Interviewer: The target is a DUF961 domain-containing protein from Clostridia.

Target sequence: MEMTLMGLRPVKFQNKEGELIEGTTLYTAFEDKKGGVIGKKCEKFFANVDVELPTDLESGDKVEITFDYKGKIEYIDKI

Starting antibody Fv, numbered sequentially along its heavy (H:) and light (L:) chains: VH: QVQLQQPGAELVQPGTSVRLSCKASGYTNELVYFHWVKQRPGQGLEWIGEIDAYDGETNYNEKFKTKATLTVDKSSSTAYMQLSSLTSEDSAVYYCTREDLYEDPGFYWGQGTLVTVSA VL: DIQMTQSPASLSASVGETVTITCRASGNLLFKLAWYQQKQGKSPQLLVYNIGNLEDGVPSRFSGSESGTQYSLKINSLQPEDFGSYYCQHVSVSSLTFGSGTKLELK

Designer: Every structure and change in binding here is predicted, not measured.

Interviewer: Take H:Y27→D, in CDR-H1, where the tyrosine rests against target N15 and K16. Is the predicted binding tighter or looser?

Designer: Neither, so the starting design remains the parent. Aspartate only grazes target K16, while H:E99 gains a salt bridge to target K44, which may offset the lost packing.

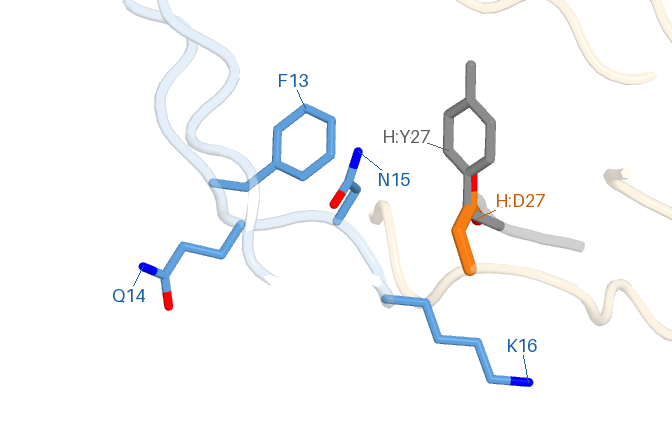
H:Y27→D near target F13, Q14, N15 and K16, with the old side chain gray, the new one orange and target residues blue. Only one of the repeated predictions is pictured each time, with dashes for its possible hydrogen bonds; the description keeps to bonds found in a majority of the models.

Interviewer: H:L101→I changes a CDR-H3 leucine lying against target K44. Where is it predicted to land relative to the parent?

Designer: On par, so it isn't kept. Isoleucine makes the same contact, probably because it is similarly sized and hydrophobic.

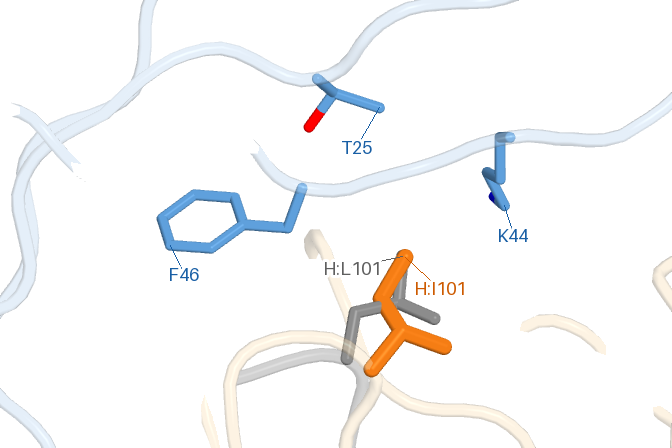
H:L101→I with target T25, K44 and F46.

Interviewer: In CDR-H2, H:D52→I replaces a salt bridge partner of target R9, and H:Y54→K a tyrosine that grazes it. Do the predictions favour this pair?

Designer: They are indifferent, and the parent stays. Isoleucine finds no stable contact, and lysine puts positive charge beside target R9. Both look unfavourable, so the contacts don't explain the tolerance.

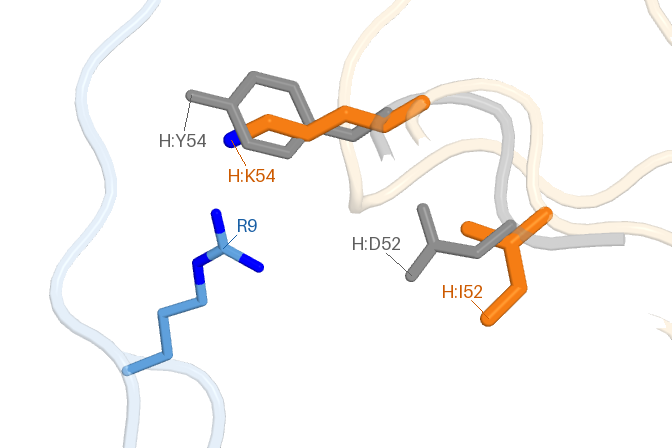
H:D52→I and H:Y54→K beside target R9.

Interviewer: H:E103 touches target K16, and L:N50 hydrogen-bonds to the target K70 backbone. What do H:E103→A and L:N50→Q do to the modelled interaction?

Designer: They tighten it, making this the parent. Alanine's backbone hydrogen-bonds to target K72, glutamine lies against target K70, and H:E30 gains a salt bridge to target R9. The smaller residue may let CDR-H3 settle differently, but neither mutation is tested alone.

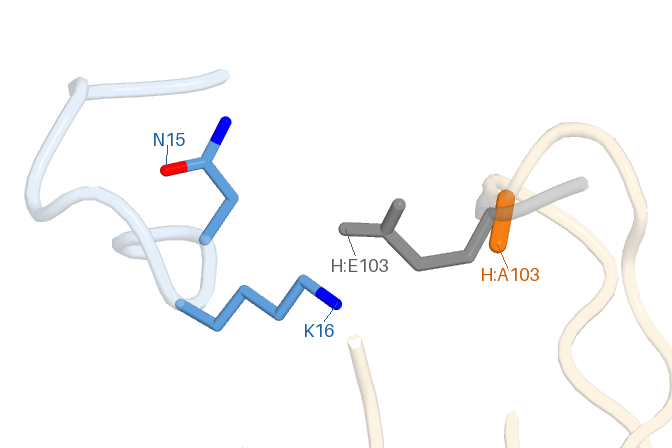
H:E103→A near target N15 and K16.

Interviewer: H:Y33 hydrogen-bonds to target K44, and H:A103 has that backbone bond to target K72. With H:Y33→L and H:A103→L, is tighter binding expected?

Designer: No, far weaker, and both are dropped. The complex can't be placed with confidence. Losing the tyrosine hydroxyl or crowding CDR-H3 could be responsible.

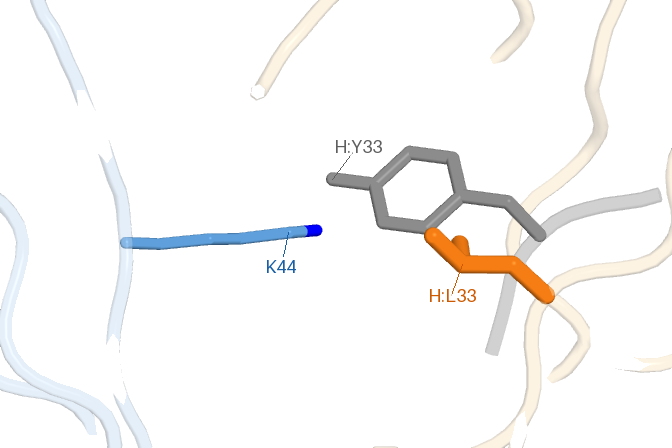
H:Y33→L beside target K44.

Interviewer: Now H:L31→D, H:Y102→E and L:V91→S. The leucine touches target F13, T25 and F46. The tyrosine touches target F13, I21 and F46 and hydrogen-bonds to N15. The valine has no stable contact. Help or harm?

Designer: They help predicted binding, and all three carry forward. The pose shifts. H:D31 hydrogen-bonds to the target K12 backbone, H:E102 keeps the bond to target N15 and adds a backbone bond to K72, and L:S91 brushes target E43. Pairing polar groups with an exposed strand edge may contribute, though the mutations aren't separated.

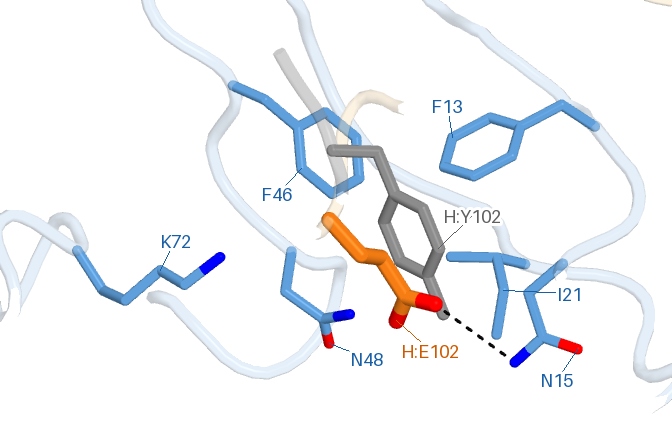
H:Y102→E among target F13, N15, I21, F46, N48 and K72.

Interviewer: H:F107→A alters a CDR-H3 residue with no lasting target contact. Tighter or looser in the model?

Designer: Tighter, and it becomes the parent. Alanine makes no contact either, but H:L101 now reaches target V11 and H:E102 reaches F46, while losing its bonds to target N15 and K72. The effect is presumably indirect, with less bulk letting the loop reposition.

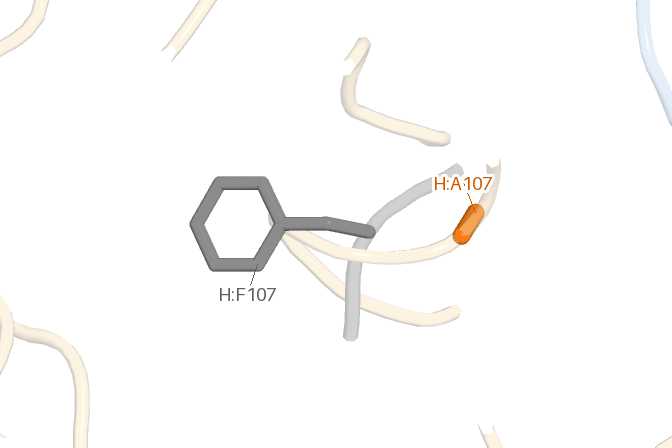
H:F107→A, with no target residue close enough to draw.

Interviewer: L:F31 sits against target F67, K70 and G71, and L:V93 against target Y27, C42, E43 and K44. Where do L:F31→H and L:V93→K land?

Designer: Below the parent in predicted binding, so it stays. Histidine retains only target G71. Lysine gains a backbone bond to target E43 but loses K44 and forms no salt bridge. These sites seem to prefer hydrophobic packing, though either mutation could be to blame.

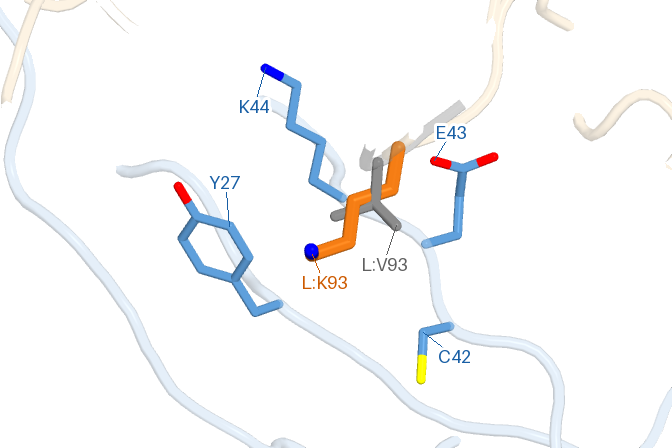
L:V93→K with target Y27, C42, E43 and K44.

Interviewer: H:R98 hydrogen-bonds to the backbone of target Q14, and L:N53 to that of target K70. Are H:R98→E and L:N53→R favourable?

Designer: They strongly disfavour predicted binding and are discarded. Both hydrogen bonds disappear. Glutamate can't donate to a backbone carbonyl, and the new arginine sits close to positively charged target K72. Either could explain the loss.

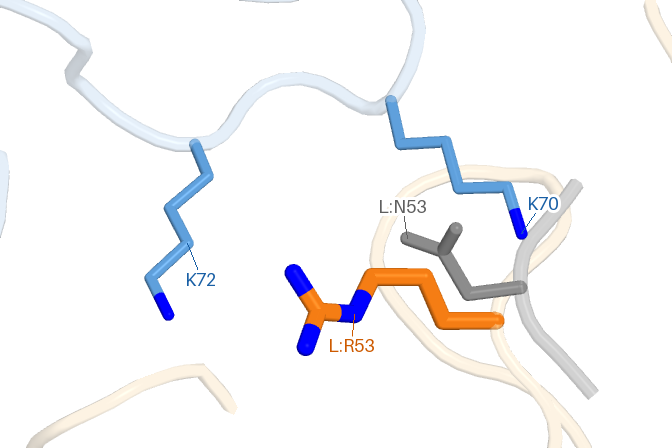
L:N53→R near target K70 and K72.

Interviewer: H:T28 has no stable contact, while H:Y108 lies against target K16 and bonds to its backbone. What do H:T28→D and H:Y108→L do?

Designer: They tighten the computed interaction, giving a new parent. Aspartate nestles against target K12, F13 and L20, and leucine still touches K16. H:V2 gains a backbone-to-backbone bond with target K16, perhaps because the smaller leucine leaves room. I can't divide the credit.

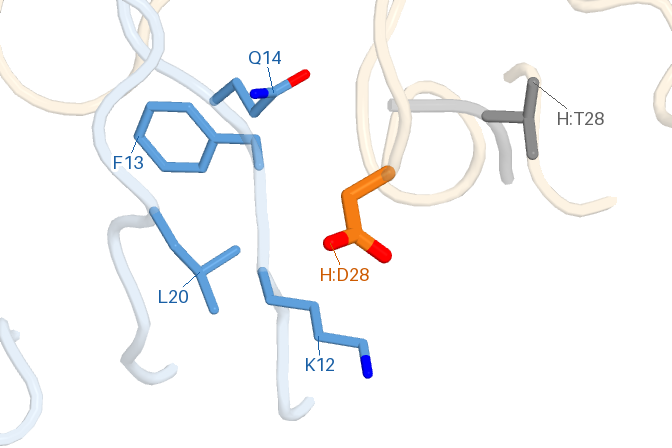
H:T28→D with target K12, F13, Q14 and L20, the old binder laid onto the new pose.

Interviewer: H:D28→S replaces that aspartate against target K12, F13 and L20. Is it predicted to bind more tightly?

Designer: No, binding is essentially unchanged, so aspartate stays. Serine touches only target F13, suggesting that the charge and extra contacts add little.

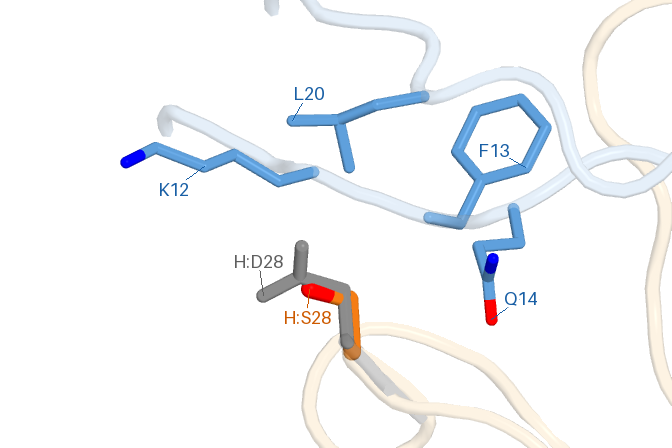
H:D28→S with target K12, F13, Q14 and L20.

Interviewer: Framework residue L:Y49 just brushes target K72. Does L:Y49→W help or harm predicted binding?

Designer: Neither, really, and it isn't kept. Tryptophan lies against target K72, but L:Q50 and H:E102 lose their hydrogen bonds to that lysine. It looks like an even trade.

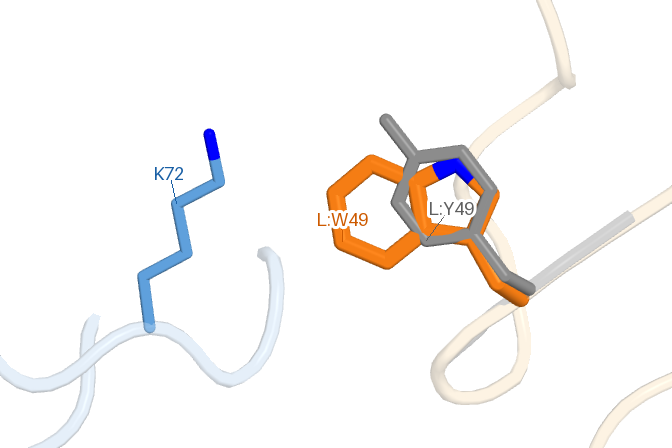
L:Y49→W beside target K72.

Interviewer: And L:Y49→R, replacing the same glancing contact. Tighter or looser?

Designer: Looser, by prediction, so tyrosine stays. Arginine makes no lasting contact, and despite new salt bridges elsewhere, L:L30 loses target F45 and L:F31 loses F67. An aromatic ring may support the light chain's fit better than a positive charge.

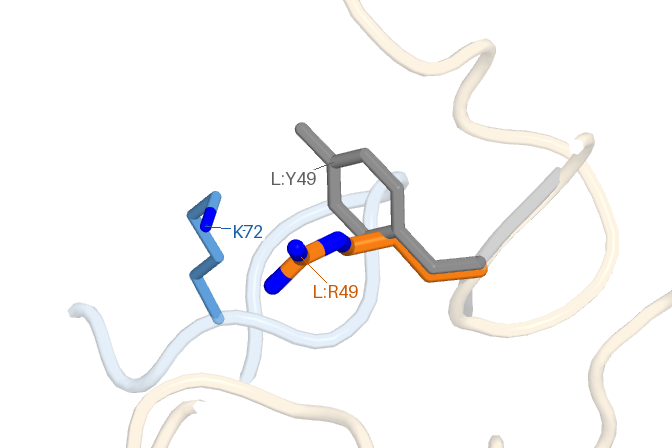
L:Y49→R near target K72.

Interviewer: H:G26 grazes target Q14, and H:L101 now contacts target V11, F13 and F46. Where do H:G26→T and H:L101→I land?

Designer: Below the parent in the predictions, so both are dropped. Isoleucine keeps those contacts. Threonine hydrogen-bonds to target Q14, but H:V2 loses its contact there. Since isoleucine is tolerated in the starting design, I suspect the loop needs glycine's flexibility, though the pose has since shifted.

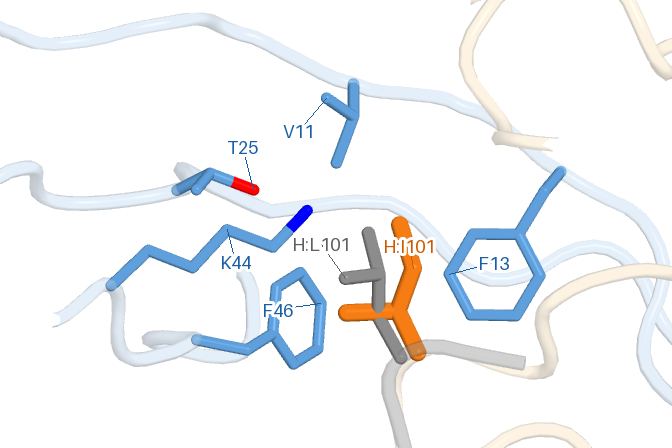
H:L101→I among target V11, F13, T25, K44 and F46.

Interviewer: H:D28 meets target K12, F13 and L20. H:E102 touches target I21 and F46 and bonds to N48 and K72. Do H:D28→G and H:E102→N favour or disfavour binding?

Designer: The model says neither, so the parent stands. Glycine only skims target K12 and F13. Asparagine keeps the packing and swaps the target N48 bond for another to K72. Apparently neither negative charge is essential.

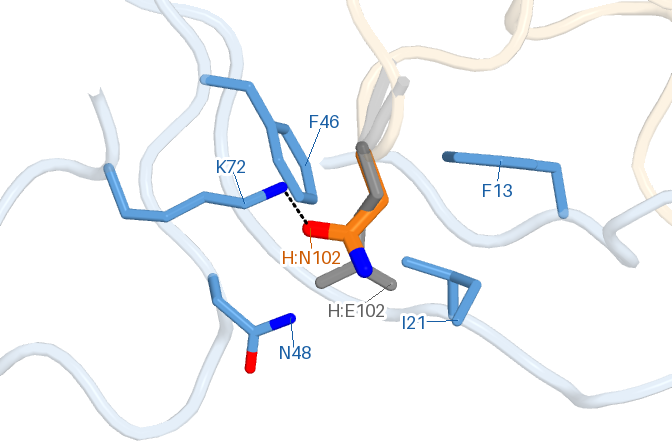
H:E102→N with target F13, I21, F46, N48 and K72.

Interviewer: H:D28→T and H:D31→L restore starting residues. H:D28 has the contacts just described, while H:D31 touches target V11 and bonds to R9 and the K12 backbone. What happens to the interaction?

Designer: It is predicted to loosen, and the parent stays. Threonine loses contact, and leucine keeps only target V11. Since H:28 tolerates serine, H:D31's lost hydrogen bonds are the likelier cause, though threonine may contribute.

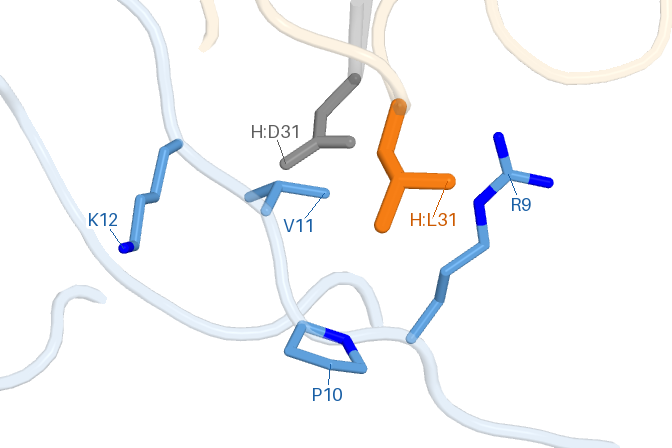
H:D31→L with target R9, P10, V11 and K12.

Interviewer: Which design is best overall?

Designer: The one carrying H:T28→D, H:L31→D, H:Y102→E, H:E103→A, H:F107→A, H:Y108→L, L:N50→Q and L:V91→S. Its predicted binding is far better than the start's, with a confidently modelled interface.

Its sequence is: VH: QVQLQQPGAELVQPGTSVRLSCKASGYDNEDVYFHWVKQRPGQGLEWIGEIDAYDGETNYNEKFKTKATLTVDKSSSTAYMQLSSLTSEDSAVYYCTREDLEADPGALWGQGTLVTVSA VL: DIQMTQSPASLSASVGETVTITCRASGNLLFKLAWYQQKQGKSPQLLVYQIGNLEDGVPSRFSGSESGTQYSLKINSLQPEDFGSYYCQHSSVSSLTFGSGTKLELK

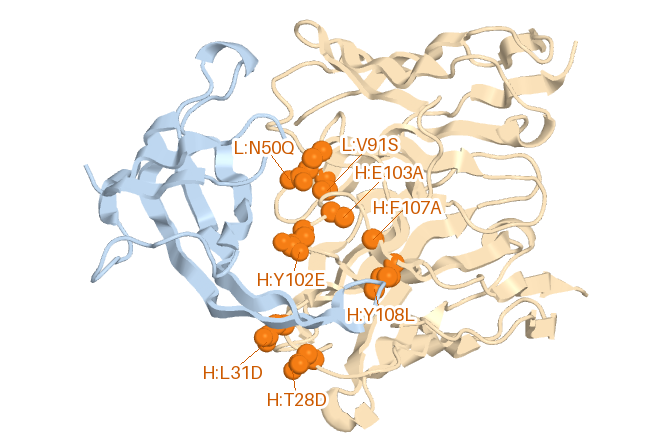
The final complex, with the target pale blue, the binder pale orange and side chains that differ from the start as orange spheres.

Interviewer: What does this target want from a binder?

Designer: The predictions favour hydrogen bonds to its exposed backbone, alongside hydrophobic packing. Aspartate at H:31 and arginine at H:98 bond to the backbone of target K12 and Q14, and asparagine at L:53 to that of target K70. Leucine at H:101 covers target V11, F13 and F46, while hydrophobic L:L30, L:F31 and L:V93 meet target F45, F67 and C42 respectively. They also favour alanine at H:107, an aromatic at L:49, and a polar residue at H:102, which need not be charged.

They argue against arginine at L:49 or L:53, near target K72. From paired mutations, they also caution against replacing H:G26, H:Y33 or H:R98, enlarging H:A103, or making the light chain's hydrophobic contacts polar.